Design review of a nanobody against a 2Fe-2S ferredoxin-type protein

The surface under review is a patch of strands and loops on a 2Fe-2S ferredoxin-type domain-containing protein from Pseudobdellovibrionaceae. It mixes charged and small polar side chains with a few hydrophobic ones. The binder is a nanobody (VHH) of 114 residues, numbered sequentially along its chain rather than by an antibody scheme. Every structure and binding outcome described here is computed, not measured.

The target sequence, which may be one domain of the protein, is: MNFSFEGYPDLKFKEGETILEFAIRNQIPLNHSCGGNATCGTCRVLVTSNLEHLPERNEVEKEISEDRSFSEFERLACQLNCGPNLTVKLPD

The starting nanobody is: QVQLQESGGGLVQAGGSLRLSCAASGSVSHVDLWGWYRQAPGKQREFVAISNDRSSYYAGSVKGRFTISRDNAKNTVYLQMNSLEPEDTAVYYCNVNVDLPEYWGQGTQVTVSA

Co-folded model of the target and the binder:
């Protein structure tokens, strides 16, 4: 059971680490302008794995997602933890 | 185990259209998420489109020109490619991303001539 960031193989996440923290630690060029406080919506990632077990958005992520018209494949990396069976990529 | 077969590639002039197919067989009792990727010579494989039963998402470079669609009764996904450009030349791969393992097809070549 693995977390995967497309284009950056063989990296391991830490327990409780957000996708944004994972990206910063591994020098993945994920946009982020709010320091992980989920106020700007710039840490968007595309989920390319099955959505069945993806955690529901929390209240902050819901507000930003509605404001920015995110599809169900788009999540905020600062509000989503790394976890098994989850694959993400940088948005184009 | 799921097996994927892409088809529909070929040579087409710029401005033309092609429709790719990807048929799934084997243990296909529930295939929910389909994707299309492509790889041009000397480049990394890149995302093209992803779809589930409710929605689709496209790479910016193909949005408005390509359409993913599905026939669940046939376990088949399609990629309609319109307004093709030479930059769309690549081997196109479909995948099905169930929990594990991830399944990929062998690819179909698309060549767009000027």
């Amino acid at each position: 059971m693995n977390f995967s960031f497309e284009g950056y193989p063989d990296l391991k996440f830490k327990e409780g680490e957000t996708i944004l923290e994972f990206a910063i630690r591994n020098q993945i060029p994920l946009n982020h302008s709010c320091g992980g406080n989920a106020t700007c919506g710039t840490c968007r990632v595309l989920v390319t794995s099955n959505l069945e077990h993806l955690p529901e958005r929390n209240e902050v992520e819901k507000e930003i997602s509605e404001d920015r018209s995110f599809s169900e494949f788009e999540r905020l990396a600062c509000q989503l933890n790394c976890g098994p069976n989850l694959t993400v990529k940088l948005p184009d | 185990q799921v097996q994927l077969q892409e088809s529909g590639g070929g040579l087409v002039q710029a401005g033309g259209s092609l429709r790719l197919s990807c048929a799934a067989s084997g243990s296909v009792s529930h295939v929910d998420l389909w994707g299309w990727y492509r790889q041009a010579p000397g480049k990394q494989r890149e995302f093209v489109a992803i779809s589930n039963d409710r929605s689709s998402y496209y790479a910016g470079s193909v949005k408005g020109r390509f359409t993913i669609s599905r026939d669940n009764a046939k376990n088949t996904v399609y990629l309609q490619m319109n307004s093709l450009e030479p930059e769309d030349t690549a081997v196109y791969y479909c995948n099905v991303n169930v929990d594990l393992p991830e399944y990929w097809g062998q690819g179909t070549q698309v060549t767009v001539s000027a």

Each round edits the working design, meaning the best design so far, and is compared with it. The starting nanobody has no reliably predicted position on the target, so its side chains have no known partners.

Round 1 makes Arg54Trp in the binder's CDR2, exchanging a flexible positive side chain for a large aromatic one. With Trp54 in place, the target is predicted to be engaged less well than by the working design. The variant also lacks a dependable pose, so contacts cannot explain the loss. Arg54 stays.

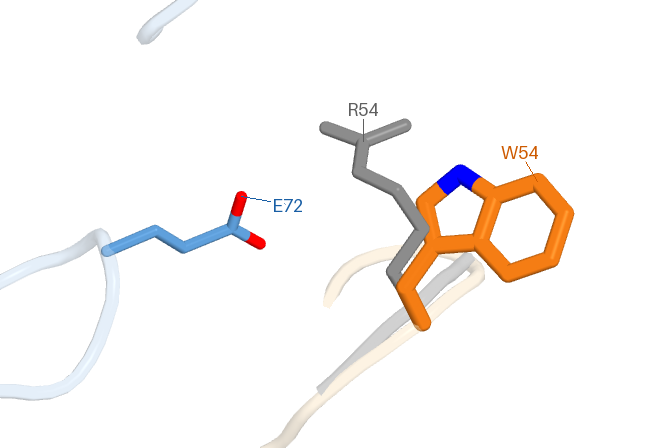
Arg54Trp is shown near target Glu72, with the old side chain in gray, the new one in orange and target residues in blue. These views use one predicted model apiece and draw its polar contacts as dashes; the discussion ignores those that don't recur across predictions.

Round 2 makes Leu33Gly/Ile50Val, shrinking hydrophobic side chains in CDR1 and CDR2 that have no assigned contacts. The computed verdict is a loss. Placement remains uncertain. Both edits remove nonpolar surface that could help an interface form, but their effects cannot be separated, and neither is kept.

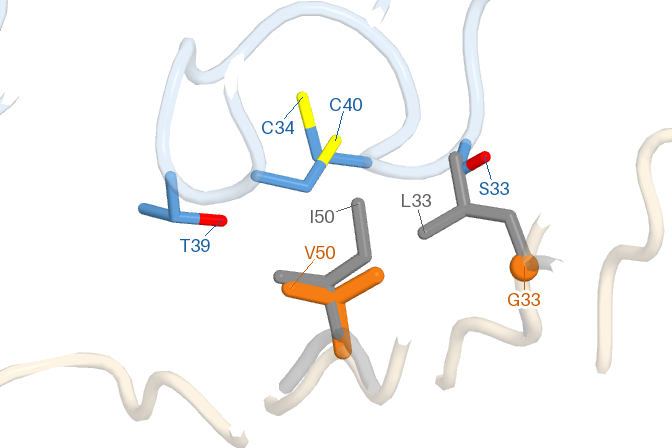
Leu33Gly/Ile50Val is shown with target Ser33, Cys34, Thr39 and Cys40, the old binder laid onto the new pose.

Round 3 makes Ile50Tyr, putting a bulky ring at the same CDR2 position, still without a known partner. The modelled interaction loses strength against the working design. No convincing pose emerges, so all that can be said is that this added bulk does not help. Ile50 stays.

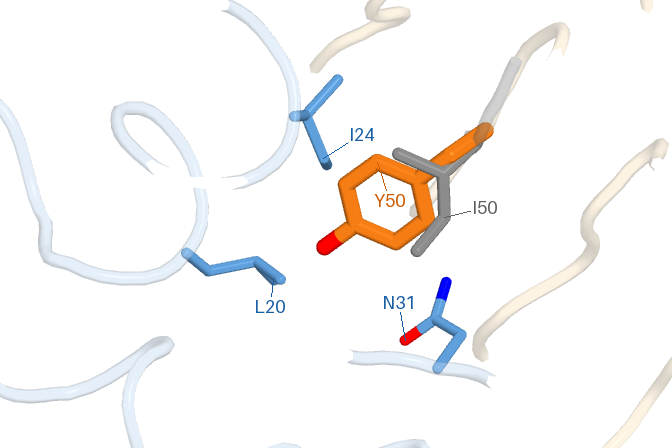
Ile50Tyr is shown with target Leu20, Ile24 and Asn31, the old binder laid onto the new pose.

Round 4 makes Leu33Glu, replacing the unplaced CDR1 leucine with an acid. The sequence containing Glu33 is predicted to bind more loosely, and its position is again unresolved. Both replacements tried here give up a hydrophobic side chain, which may be the common cost, though glycine was tested only in a pair. Leu33 stays.

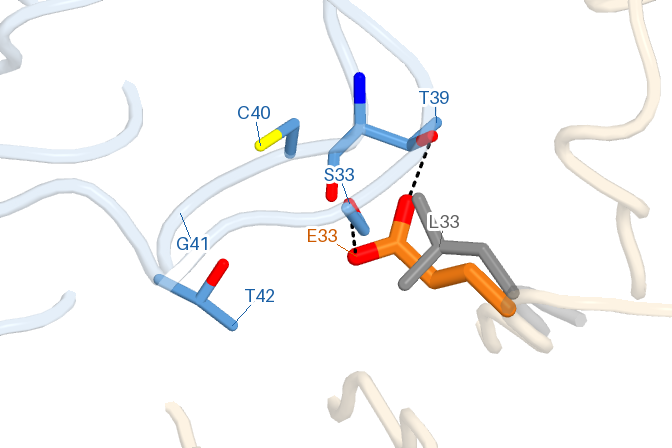
Leu33Glu is shown with target Ser33, Thr39, Cys40, Gly41 and Thr42, the old binder laid onto the new pose.

Round 5 makes Ser51Asn/Asn52Tyr, enlarging neighboring CDR2 residues whose partners are unknown. With this pair in place, predicted engagement is poorer than for the working design. There is no trustworthy pose from which to read a cause, and both edits are dropped.

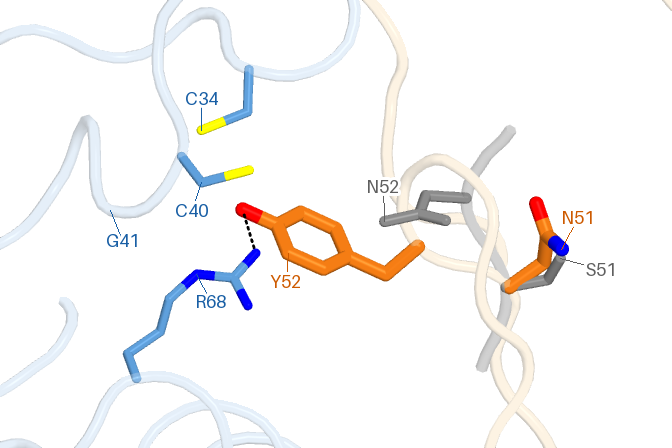
Ser51Asn/Asn52Tyr is shown with target Cys34, Cys40, Gly41 and Arg68, the old binder laid onto the new pose.

Round 6 makes Asn52Lys alone, swapping a short amide with no established contact for a long positive side chain. The computed verdict is a loss, and the binder remains unplaced. Both substitutions at 52 are larger than asparagine, so a size limit is possible but unproven. The starting sequence remains the working design.

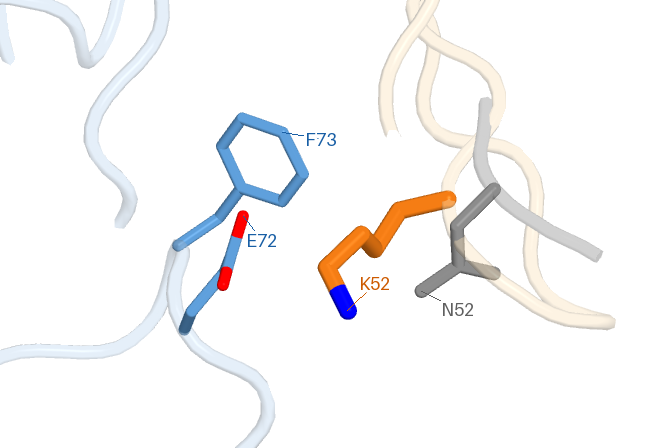
Asn52Lys is shown with target Glu72 and Phe73, the old binder laid onto the new pose.

Round 7 makes His30Tyr in CDR1, where the histidine has no defined contact. The modelled interaction gains strength over the working design, and the edit is carried forward. The nanobody now has a pose whose contacts can be read, yet Tyr30 itself makes no consistent contact with the target. The interface does not explain the gain; an indirect effect on the shape of CDR1 is one possibility.

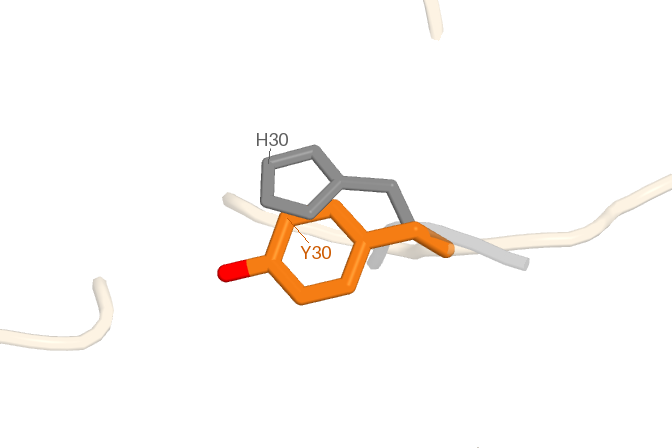
His30Tyr is shown with no target residue close enough to be drawn.

Round 8 makes Ser55Thr/Tyr57Ser in CDR2. Binder Ser55 hydrogen bonds to target Glu72, and binder Tyr57 rests against target Leu46, Phe73 and Glu74. The sequence containing the pair is predicted to bind far more loosely, and the pose becomes unreliable. Serine cannot cover the surface that a tyrosine ring does, while threonine keeps a hydroxyl but adds a branch that could disturb its alignment. Either change could contribute, and both are discarded.

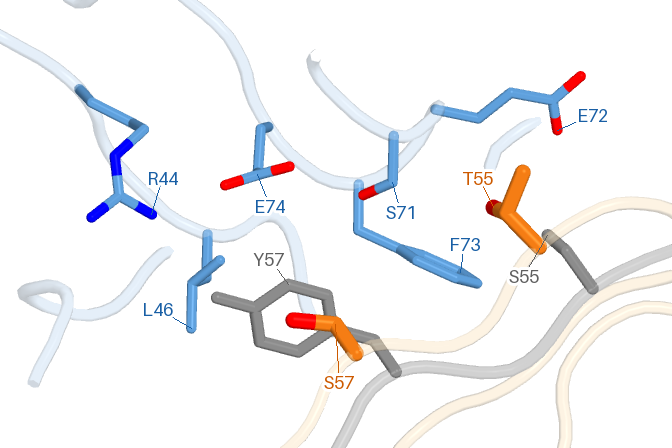
Ser55Thr/Tyr57Ser is shown with target Arg44, Leu46, Ser71, Glu72, Phe73 and Glu74.

Round 9 makes Asn97Tyr in CDR3, where the asparagine only grazes target Ser49 and Asn50. With Tyr97 in place, the target is predicted to be engaged better than by the working design. The ring packs against both residues. Binder Asp32 now also lies against target Asn50, and binder Asp99 forms a backbone hydrogen bond with it. The larger side chain probably fills a gap and seats this target loop against CDR1 and CDR3, although Asp32 ends up near the like charge of target Glu52. Tyr97 joins the working design.

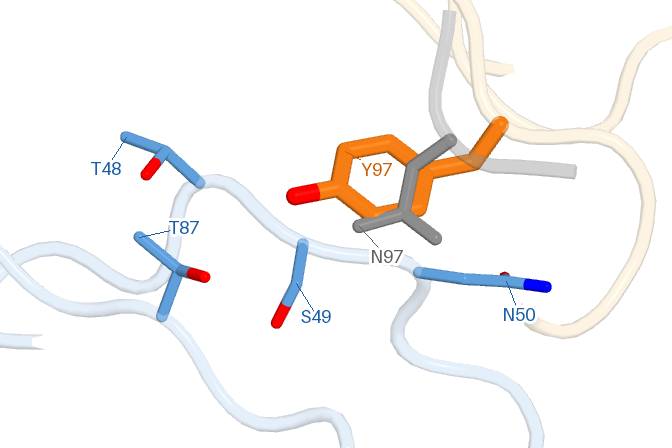
Asn97Tyr is shown with target Thr48, Ser49, Asn50 and Thr87.

Round 10 makes Glu102Arg, reversing the charge of a CDR3 residue that has no lasting contact with the target. The computed verdict is a large loss, and the binder no longer settles in a credible position. The contacts offer no explanation, since the glutamate had none to lose. Glu102 stays in the working design.

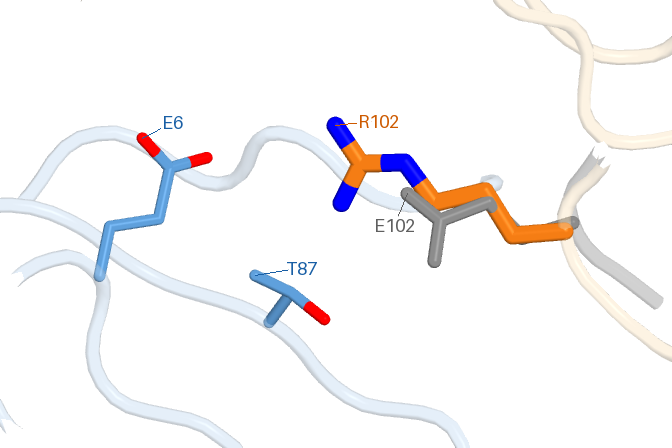
Glu102Arg is shown with target Glu6 and Thr87, the variant laid onto the earlier design's pose.

Round 11 makes Ile50Ala/Ser56Gln in CDR2. Binder Ile50 packs against target Phe73, which binder Ser56 just brushes. The modelled interaction loses a great deal of strength against the working design, and no firm pose survives. Alanine may leave a void beside the phenylalanine ring, and glutamine may crowd it, but the pair does not show which matters. Neither edit is kept.

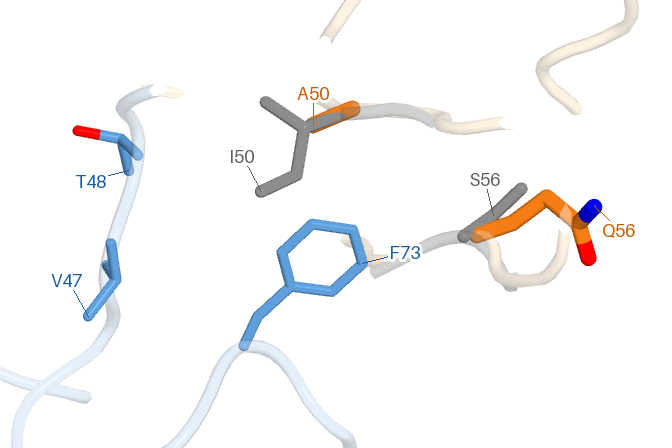
Ile50Ala/Ser56Gln is shown with target Val47, Thr48 and Phe73, the variant laid onto the earlier design's pose.

Round 12 makes Tyr58Leu/Ala59Gly at the end of CDR2, where both residues lightly touch target Asp92. The sequence containing the pair is predicted to bind more tightly. Leu58 has no regular target contact and Gly59 still only skims Asp92, but binder Arg54 now packs against target Glu72. Smaller residues here may let CDR2 adjust so that the arginine lies along the acid. Neither edit can take the credit alone, and both are carried forward.

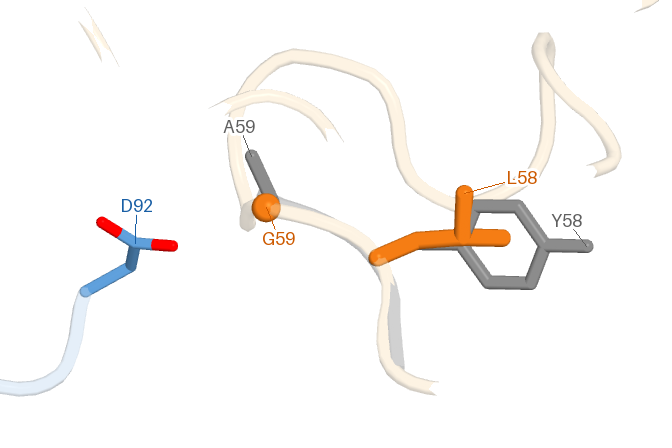
Tyr58Leu/Ala59Gly is shown with target Asp92.

Round 13 makes Ser55Pro/Leu100Ile. Binder Ser55 supplies the hydrogen bond to target Glu72, while Leu100 in CDR3 sits against target His53 and Asn85. With these edits in place, predicted engagement is far poorer than for the working design, and the pose is no longer dependable. Proline removes the hydroxyl and restricts the backbone, while isoleucine moves the branch point and could fit differently. Both Ser55 replacements accompany large losses, but each comes with a second edit, so the case for serine is only suggestive. The pair is dropped.

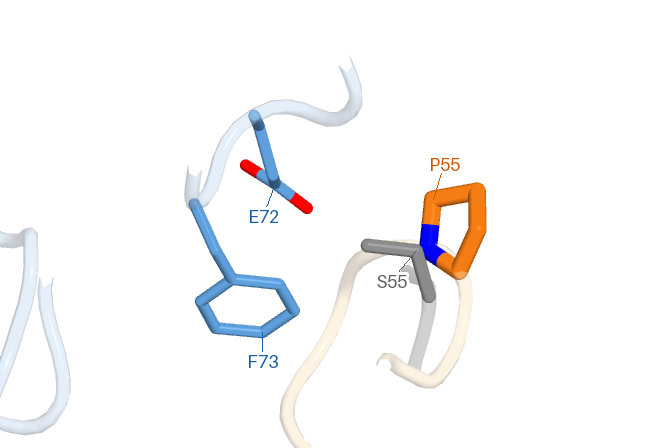
Ser55Pro is shown with target Glu72 and Phe73, the variant laid onto the earlier design's pose.

Round 14 makes Tyr97Asn, restoring the original residue where the ring lies against target Ser49 and Asn50. The computed verdict is a loss. Asparagine again makes only glancing contact with them. Target Asn50 loses its packing with binder Asp32 and its backbone hydrogen bond with binder Asp99, and binder Arg54 stops packing on target Glu72. This mirrors round 9 and supports the inference that the ring steadies contacts beyond its own. Tyr97 stays.

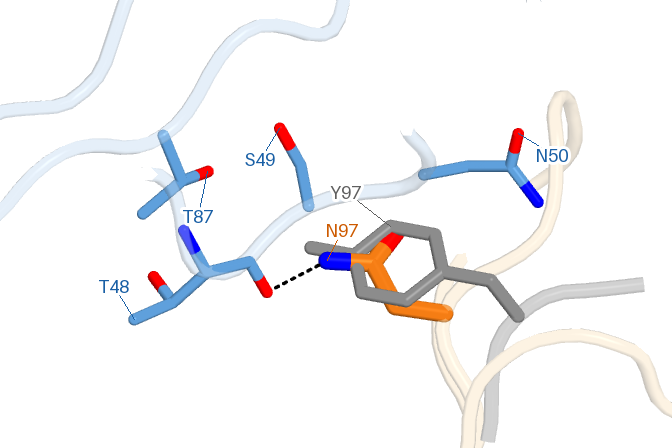
Tyr97Asn is shown with target Thr48, Ser49, Asn50 and Thr87.

Round 15 makes Ser51Val/Glu102Arg, in CDR2 and CDR3, at positions with no persistent target contact. The modelled interaction gains strength over the working design, and both edits are kept. Val51 stays out of the interface, Arg102 lightly touches target Glu6, Thr48 and Thr87, and binder Ile50 gives up packing on target Thr48. These changes do little to explain the gain. A positive charge near Glu6 looks attractive, but the same edit alone gave a large predicted loss in round 10. Its effect apparently depends on context, which now includes Val51, Leu58 and Gly59.

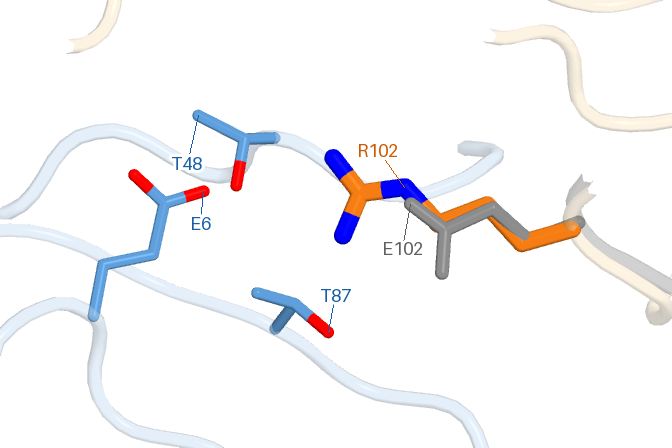
Glu102Arg is shown with target Glu6, Thr48 and Thr87.

Round 16 makes Tyr57Gly, removing the CDR2 ring that covers target Leu46, Phe73 and Glu74. The sequence containing Gly57 is predicted to bind far more loosely, and it has no reliable pose. This single edit shows that Tyr57 matters in the model, and it agrees with the serine result in round 8. Neither small residue can be expected to replace the ring's broad packing surface. Tyr57 stays.

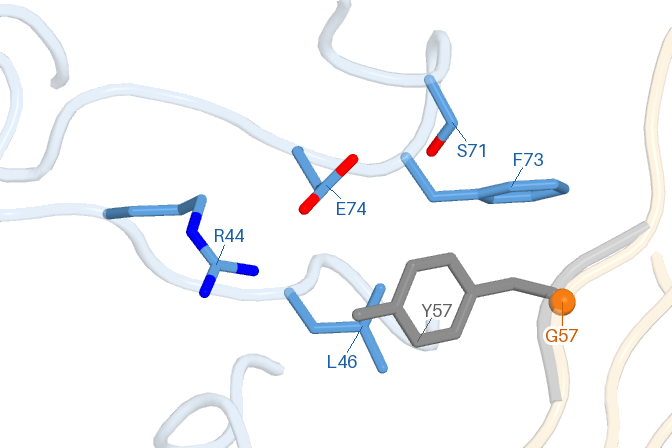
Tyr57Gly is shown with target Arg44, Leu46, Ser71, Phe73 and Glu74, the variant laid onto the earlier design's pose.

The best design overall comes from round 15 and carries His30Tyr/Ser51Val/Tyr58Leu/Ala59Gly/Asn97Tyr/Glu102Arg. It is predicted to bind far better than the starting nanobody, and its interface is modelled with confidence.

Its sequence is: QVQLQESGGGLVQAGGSLRLSCAASGSVSYVDLWGWYRQAPGKQREFVAIVNDRSSYLGGSVKGRFTISRDNAKNTVYLQMNSLEPEDTAVYYCNVYVDLPRYWGQGTQVTVSA

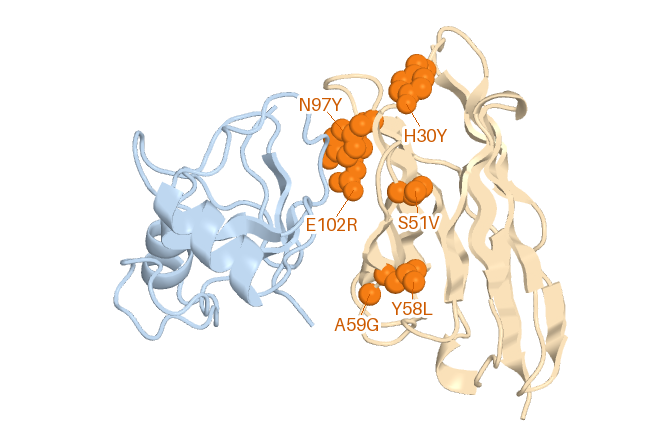
The whole final complex is shown with the target in pale blue, the binder in pale orange and the side chains that differ from the start as orange spheres.

The predictions favor a binder that covers target Phe73 and Leu46 with hydrophobic and aromatic side chains. Binder Tyr57 spans both, while Leu33, Ile50 and Asn52 also pack against Phe73. Beside this patch, target Glu72 suits a small hydrogen bond donor and a positive partner, supplied by Ser55 and by a salt bridge from Arg54.

On the target's Ser49 and Asn50, the predictions favor a ring at binder position 97, supported by Asp32 and Asp99. Binder Leu100 packs on target His53 and Asn85, and Asp99 hydrogen bonds to His53. Both aspartates sit near the like charge of target Glu52, and replacing them remains untested. The binder's framework also contributes, though no round edits it: Tyr37 hydrogen bonds to target Glu6, Phe47 packs on target Leu46, Thr48 and Lys89, and Gly60 makes a backbone hydrogen bond with target Asp92.

The clearest things to avoid are small side chains at binder positions 57 and 97, followed by an acid at 33. The predictions also favor leaving Ile50, Asn52, Arg54, Ser55 and Leu100 alone, though much of that evidence comes from paired edits or uncertain poses. Tyr30 is worth keeping despite its lack of contacts, and Arg102 is favored only in the company of Val51, Leu58 and Gly59.